Substitutions in a minibinder against a DUF35 domain-containing protein

The target is a DUF35 domain-containing protein from Pseudomonadota.

Target sequence: MAGLFLEGEPNPALRGQECEGCGRVAFPPNPYGCEKCGAPAAKLVDRPLAGRGRIVAFVTTTHANRRDLSVPYTVASIALDDGPVIRAIMTDSTGESLAAGDAVETVLVERAADEESTDRVLRFQKCEAA

Starting binder sequence: PRPFRVIVRFDGRVWPATAQAASDEVPVAEIVRLALLAIFGVDADREGVRIEQRPGPAPNIFLFVARSPRGDVRRHRNVEQ

Here is the predicted structure of the unmutated complex.
Amino acid sequence: MAGLFLEGEPNPALRGQECEGCGRVAFPPNPYGCEKCGAPAAKLVDRPLAGRGRIVAFVTTTHANRRDLSVPYTVASIALDDGPVIRAIMTDSTGESLAAGDAVETVLVERAADEESTDRVLRFQKCEAA
Amino acid sequence: PRPFRVIVRFDGRVWPATAQAASDEVPVAEIVRLALLAIFGVDADREGVRIEQRPGPAPNIFLFVARSPRGDVRRHRNVEQ
């Protein structure tokens, strides 16, 4: 899987795309072409997106038909400051600290890959209040 | 914005979740897309899932029926969620 974020702590940027044909800014990268104007994939160039945004909506579930995540967990739609609305998993699994409209930022969290190694996965967390 | 409950019928089963939206301008379909992603790992847009709202069992509980046009649905990994 190609990297979806750029190294950088504490709030990694996302690897977005910009269409040179129409200016659409998108995430995640897609290999086929611009979903808005139809420009070919060669017109889609890398566009880093700051790891900051606001929650548009979120859903918390205690029941899931997925093997890759343990319940409970919370998935949010996040309007990134740089434009795209994306969907991401929040670090607050129960969503009890979250409210729609909250400012959020990317963070890398460590997850056990096996007994002696870890992966780092990208999540969003609530920003400290300004 | 207040939390509300949603019930999603998908793949022959009924799944509850709790949701919150920043305003009433957030499309209902986006709430259901989030629920399908959370519960099933399904990207409703990529899979072409159709969503219909039905009358809920109570004023603060919303019922949605989601249907795949192909009858089978491949799971997607969330984008670095």

Nothing here was measured experimentally; all structures and effects on binding are computational predictions.

1. R33Q+L34W+D43Y is made on the starting design, the first incumbent. In the binder's first helix, Leu34 lies against target Ala57, Phe58, Val59, Val75, Ala76, Ser77 and Arg87. Binder Arg33 rests on that same arginine despite their like charges, and binder Asp43 grazes it from a loop. The mutant is far inferior by the score and is dropped. Trp34 reaches only target Ala57, Ser77 and Arg87, Gln33 has no lasting contact, and binder Glu30 loses its hydrogen bond to target Ser77. Tryptophan may be too bulky for the leucine's site, though its effect is not isolated.

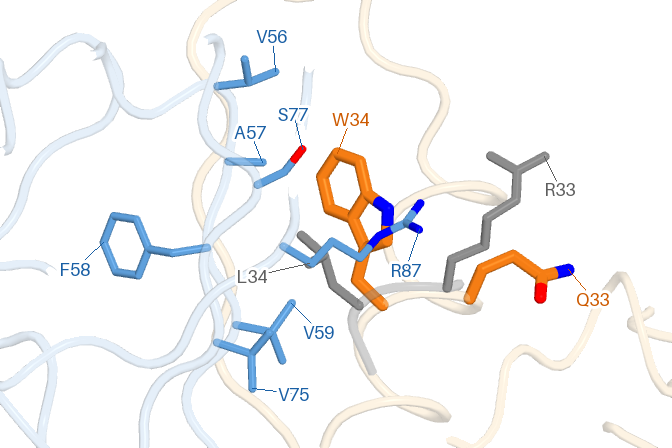
L34W and R33Q, with old side chains in gray, new ones in orange, and target residues including Ala57, Ser77 and Arg87 in blue. The close-ups each come from a single predicted structure, whose polar contacts are dashed; only those that persist from model to model count as bonds in the text.

2. L34R+F40E+Q81I replaces the same leucine, along with binder Phe40, which touches target Asn65, and the binder's terminal Gln81, which touches target Ile89. The combination is expected to reduce affinity greatly, and the incumbent stays. The mutant cannot be placed reliably on the target, so its contacts are unknown. A charge in the largely nonpolar site of binder Leu34 is one plausible cause.

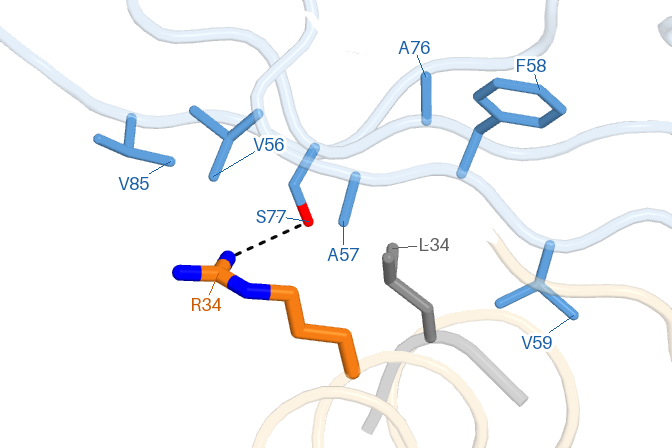
L34R among target residues including Ala57, Phe58, Val59 and Ser77.

3. A19M lengthens a side chain on the binder's second strand, where Ala19 only brushes target Phe58 and Val59. This substitution is expected to hurt and is not kept. Met19 does settle against target Val59, but binder Trp15 loses target Ala64 and Asn65, and binder Gln20 loses target Ala99. Binder Thr18 and Gln20 pair through their backbones with target Thr60 and Phe58, so extra bulk between them may disturb how the strand sits.

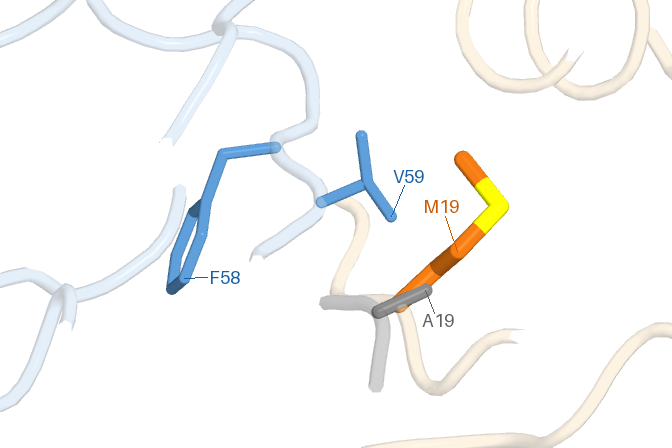
A19M beside target Phe58 and Val59.

4. E80D shortens an acidic side chain near the binder's C terminus, where Glu80 lies against target Phe5 and Leu122. By the score the mutant is about level with the incumbent, which remains. Asp80 has no persistent partner on the target, suggesting that the glutamate's contacts contribute little.

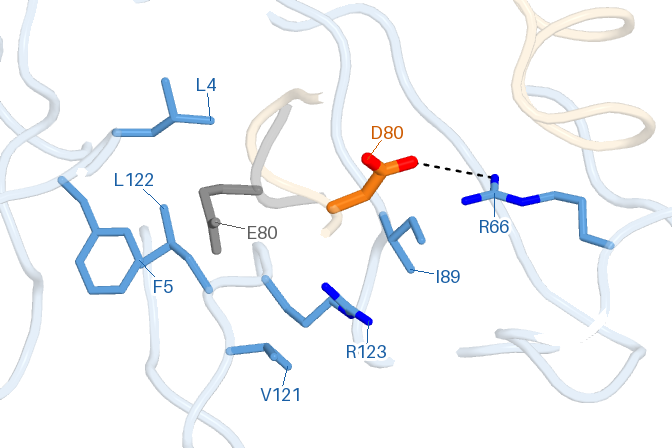
E80D with target residues including Leu4, Phe5 and Leu122.

5. L37Y puts an aromatic ring on the first helix. Binder Leu37 contacts target Val75 and Arg87 and makes a backbone hydrogen bond to target Arg66. Predicted affinity hardly moves, and leucine is retained. Tyr37 preserves these interactions, while binder Asp43 gains a salt bridge to target Arg87 and binder Trp15 loses touch with target Asn65. The position seems to have room for a ring without profiting from it.

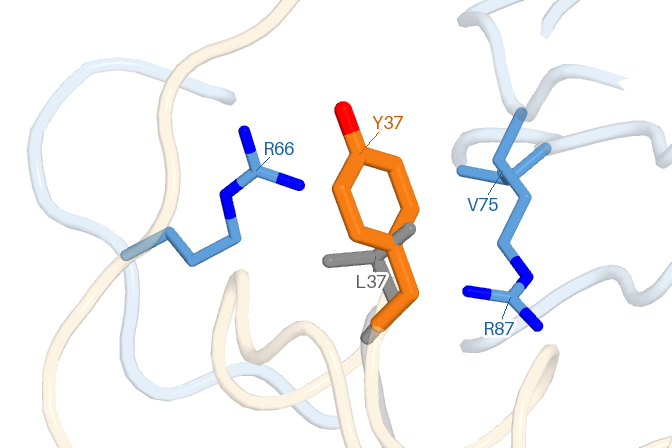
L37Y next to target Arg66, Val75 and Arg87.

6. W15Y exchanges aromatic residues on the second strand, where binder Trp15 leans on the target loop formed by His63, Ala64 and Asn65. The mutant is superior by the score and becomes the incumbent. Tyr15 touches target His63 and Asn65, and elsewhere binder Val79 parts from target Phe27. A smaller ring with a hydroxyl may suit this polar loop better, but the contacts alone do not explain the gain.

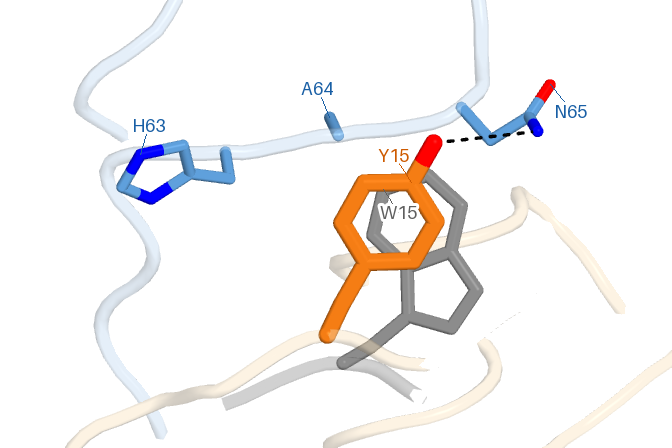
W15Y at target His63, Ala64 and Asn65.

7. P55R, made on the incumbent that now carries Tyr15, replaces a binder loop proline with no regular target contact. It is expected neither to help nor to hurt, and is left out. Arg55 does not engage the target either, which probably accounts for the indifference.

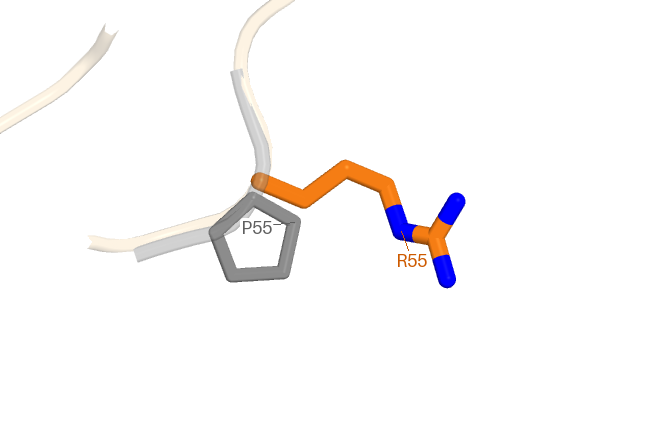
P55R, with no target residue near enough to draw.

8. A21L+V28P+P69R alters binder Ala21, which skims target Val56, Ala57 and Ala100 from the second strand, plus Val28 in the first helix and Pro69 in a loop, neither steadily touching the target. A large loss of affinity is predicted, and the set is discarded. Leu21 makes no closer contact than alanine, while binder Pro1 and Ala22 lose target Ala100 and binder Gln20 loses target Ala99. The leucine may crowd the strand, and proline, lacking an amide hydrogen, may unsettle the helix.

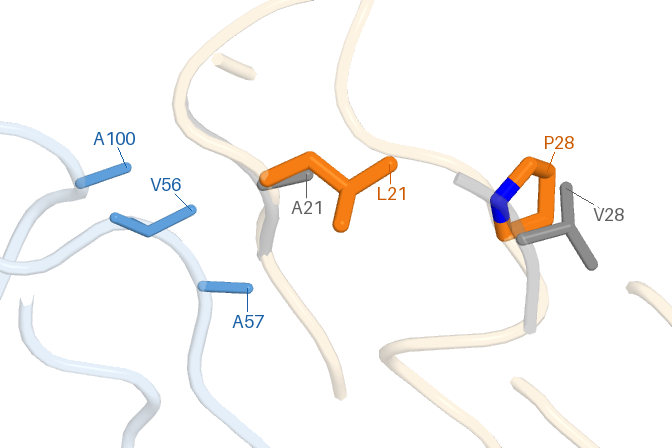
A21L and V28P with target Val56, Ala57 and Ala100.

9. A19I+L34P+R75K changes binder Ala19 beside target Val59, binder Leu34 on the face of the target's strands, and binder Arg75, which hydrogen-bonds to target Asn65 from the fifth strand. The score puts this mutant far below the incumbent, which stands. The binder shifts on the target. Ile19 meets target Val59, Pro34 retains only target Val75, Ala76 and Ser77, and Lys75 disengages. The backbone bond from binder Thr18 to target Thr60 also breaks. Proline within the helix is a likely culprit, perhaps compounded by bulk at position 19.

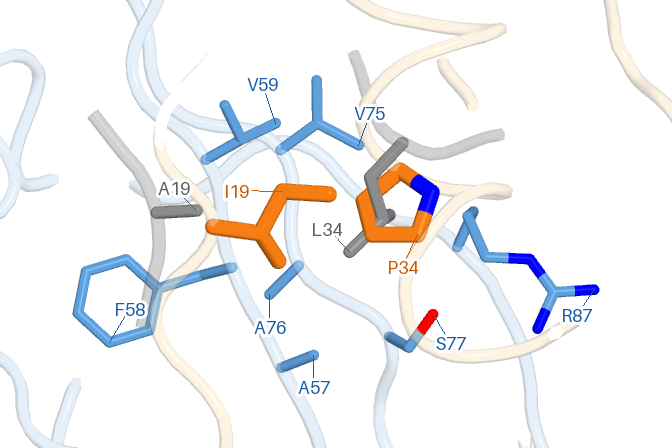
L34P and A19I with target residues including Val59, Val75, Ala76 and Ser77.

10. D45E extends binder Asp45, a loop residue that forms a salt bridge with target Arg87. Expected affinity is essentially unchanged, so aspartate stays. Glu45 makes the same bridge, and the loop apparently accommodates either length of acid.

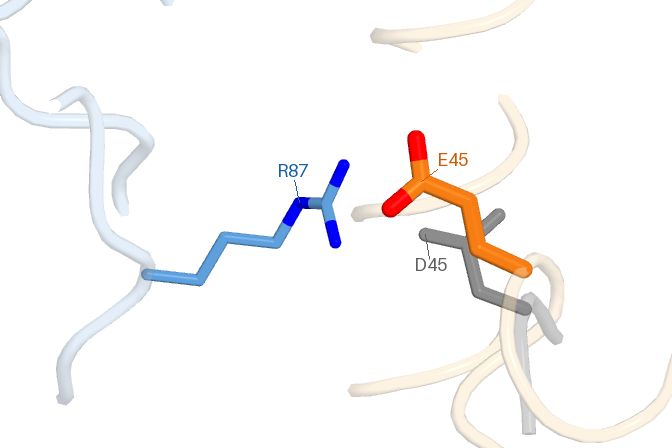
D45E beside target Arg87.

11. P16L replaces a second-strand proline that lightly touches target Thr61 and His63. The mutant is inferior by the score and goes no further. Leu16 only grazes target Thr61, and binder Arg75 loses its hydrogen bond to the backbone of target Asn65. Proline's restricted backbone may help shape this part of the strand, a role leucine would not fill.

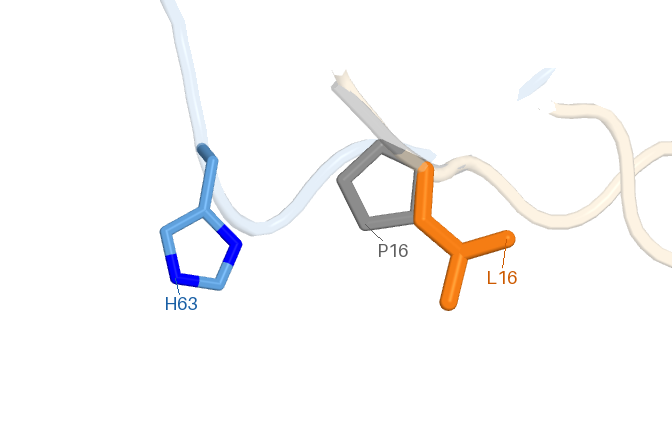
P16L near target His63.

12. A19V+E30L+G41K involves binder Ala19 near target Phe58 and Val59, the binder's loop residue Gly41 near target Arg66, and Glu30 in the first helix. That glutamate hydrogen-bonds to target Ser77 and forms a salt bridge with target Arg87. Together the substitutions are expected to hurt severely, and none is adopted. No dependable bound arrangement emerges. Leucine can make neither of the glutamate's polar interactions, which may matter, but branching at 19 or the loss of a flexible glycine could also contribute.

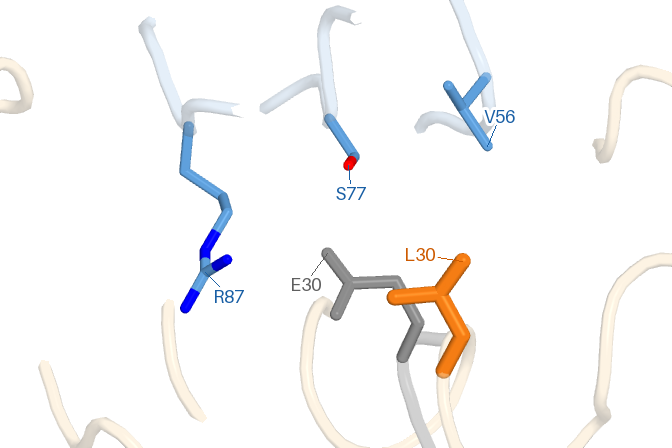
E30L with target Val56, Ser77 and Arg87.

13. A21L now appears alone, replacing the alanine at the fringe of target Val56, Ala57 and Ala100. It is expected to reduce affinity, and alanine is kept. Leu21 remains in marginal contact. Binder Ile31 gains target Val59 and binder Ala38 gains target Tyr73, while binder Gln20 loses target Ala99 and binder Leu37 loses target Val75. The added volume seems to nudge both helix and strand, and may explain part of the loss in mutant 8.

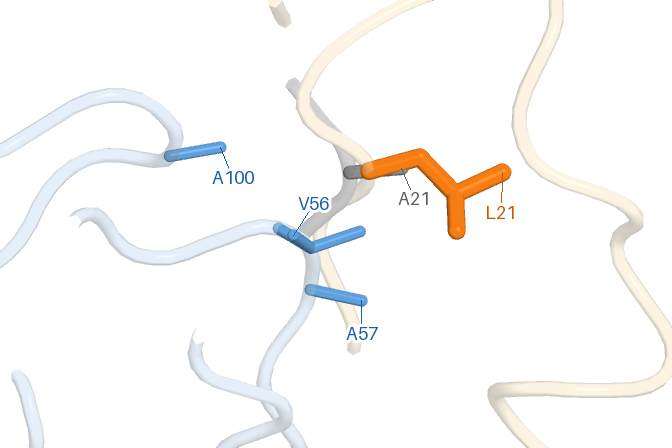
A21L beside target Val56, Ala57 and Ala100.

14. Y15W+A21L+R70D combines that substitution with changes to binder Tyr15, which touches target His63 and Asn65, and binder Arg70, a loop residue without a stable target partner. By the score it is greatly inferior, leaving the incumbent in place. Trp15 holds only target His63, Leu21 stays peripheral, and Asp70 finds no partner. Tryptophan at 15 and leucine at 21 are each disfavored in single comparisons, so their costs probably accumulate. The share of R70D is unknown.

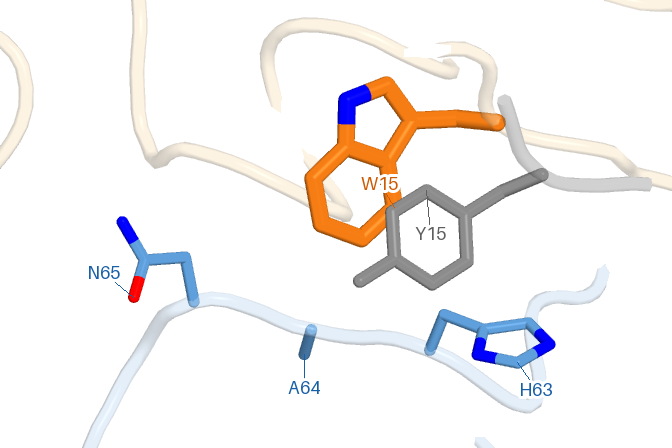
Y15W at target His63, Ala64 and Asn65.

15. H76Q replaces a histidine on the binder's fifth strand that just reaches target Arg66 and Asp68. Mutant and incumbent are comparable by the score, and histidine remains. Gln76 has no sustained target contact, so the histidine's glancing ones appear dispensable.

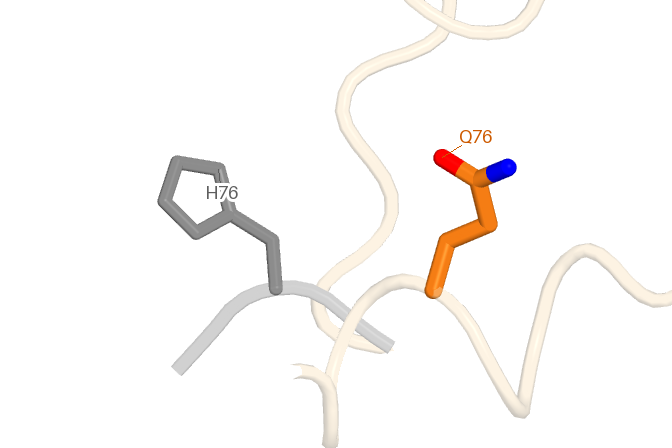
H76Q, with the old binder laid onto the new pose and no target residue close enough to show.

16. A17G+A19F+E80D changes lightly engaged binder residues: Ala17 near target Val59, Thr60 and Thr61, Ala19 near target Phe58 and Val59, and Glu80, which in this incumbent only brushes target Leu4. Predicted affinity falls sharply, and the mutant is set aside. Phe19 rests on target Val59, Gly17 and Asp80 lack lasting contacts, and binder Thr18 loses its backbone bond to target Thr60. Since E80D alone is neutral in the starting design, suspicion falls on the strand, where flexible glycine and bulky phenylalanine could both disrupt pairing.

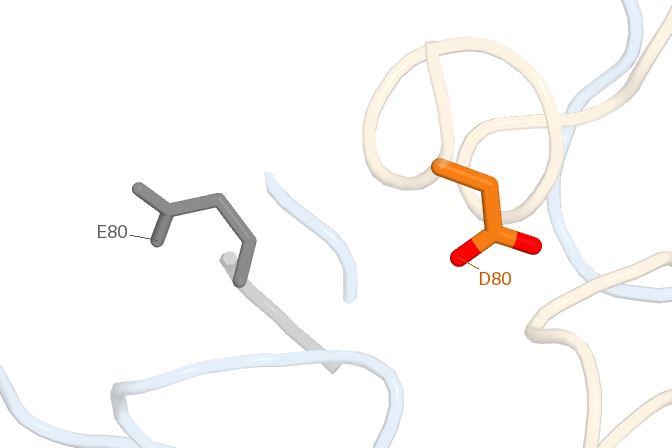
E80D, with the old binder superposed on the new pose and no target residue within drawing range.

17. A22V+A38Y+Q81W enlarges three binder side chains. Ala22, just past the second strand, shares a backbone hydrogen bond with target Val56 and touches both it and target Ala100. Ala38, in the first helix, contacts target Val75 and makes a backbone hydrogen bond to target Tyr73, while Gln81 is now unengaged. The mutant is expected to hurt substantially and is not carried forward. Val22 keeps the alanine's interactions, Tyr38 reaches on to target Arg87, Ala88 and Ile89, and Trp81 meets target Leu4, Phe5, Phe27 and Leu122. However, binder Leu34 loses target Ala57 and Phe58. The tyrosine may lever the helix out of position at a cost that the new contacts cannot repay.

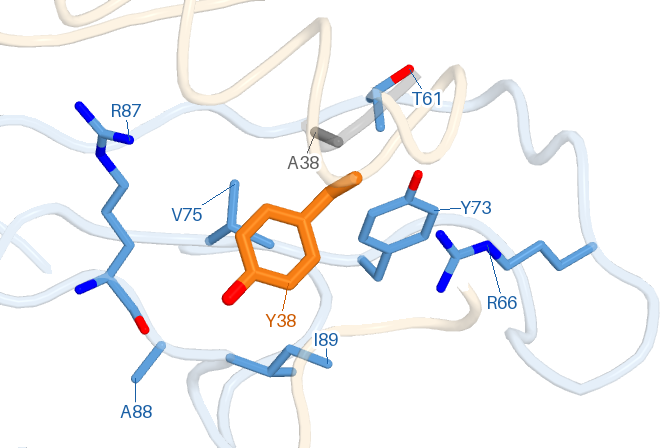
A38Y among target residues including Tyr73, Val75, Arg87, Ala88 and Ile89.

18. A22L+A35E+R75E changes binder Ala22 against target Val56 and Ala100, binder Ala35, which grazes target Val59 from the first helix, and binder Arg75, hydrogen-bonded to target Asn65. The combination is expected to enhance affinity and becomes the incumbent. Leu22 preserves the alanine's backbone bond and contacts, binder Glu35 lies against target Val59, and Glu75 leaves the interface. Binder Ala17 and Ala19 now sit against target Thr61 and Val59, respectively. Closer seating of the strand may underlie the gain, but no single substitution can be credited.

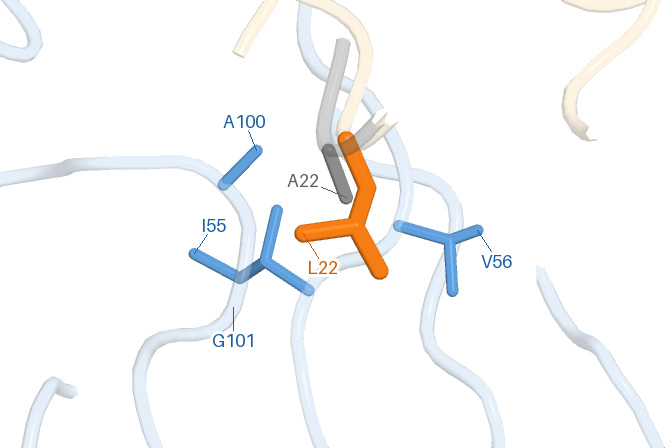
A22L with target Ile55, Val56, Ala100 and Gly101.

The best design overall is mutant 18, which carries W15Y+A22L+A35E+R75E. It is far superior to the starting design by the score, and its interface is predicted with confidence.

Final binder sequence: PRPFRVIVRFDGRVYPATAQALSDEVPVAEIVRLELLAIFGVDADREGVRIEQRPGPAPNIFLFVARSPRGDVREHRNVEQ

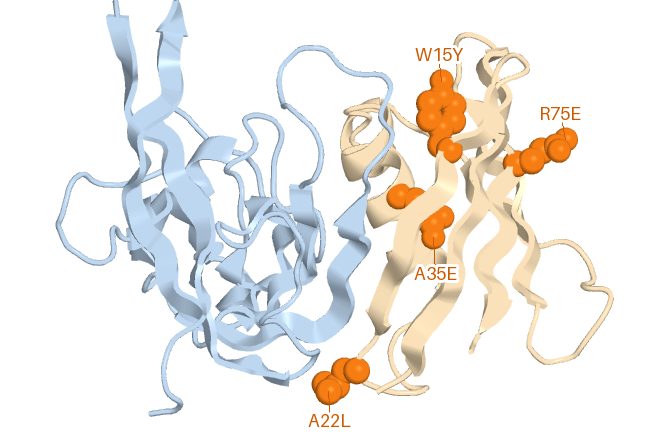
The whole final complex, with the target in pale blue, the binder in pale orange, and the side chains changed by W15Y+A22L+A35E+R75E as orange spheres.

The predictions favor a binder that pairs a strand with the target's edge, using the backbones of binder positions 18, 20 and 22 against target Thr60, Phe58 and Val56. Alanine is preferred at the intervening positions 19 and 21, where every larger residue tried belongs to an inferior mutant, and proline is preferred to leucine at 16. Tyrosine is favored over tryptophan at 15, and in the final model it lies along target His63, Ala64 and Asn65 and hydrogen-bonds to the asparagine.

The binder's first helix carries most of the remaining interface. The favored arrangement has leucine at 34 across the target's strands, leucine or tyrosine at 37, and alanine at 38 against target Val75. Target Arg87 is met by acids, binder Glu30 and either aspartate or glutamate at 45. Support for the choices at 30, 34 and 38 comes only from combined substitutions, and binder Leu22, Glu35 and Glu75 are favored only as a set.

The predictions argue against crowding the paired strand and, less directly, against a bulky, charged or proline residue at 34, a large ring at 38, or removal of the acid at 30. The single substitutions at binder positions 55, 76 and 80 make little difference. Added contacts are no sign of higher predicted affinity when they come with a displaced strand or helix.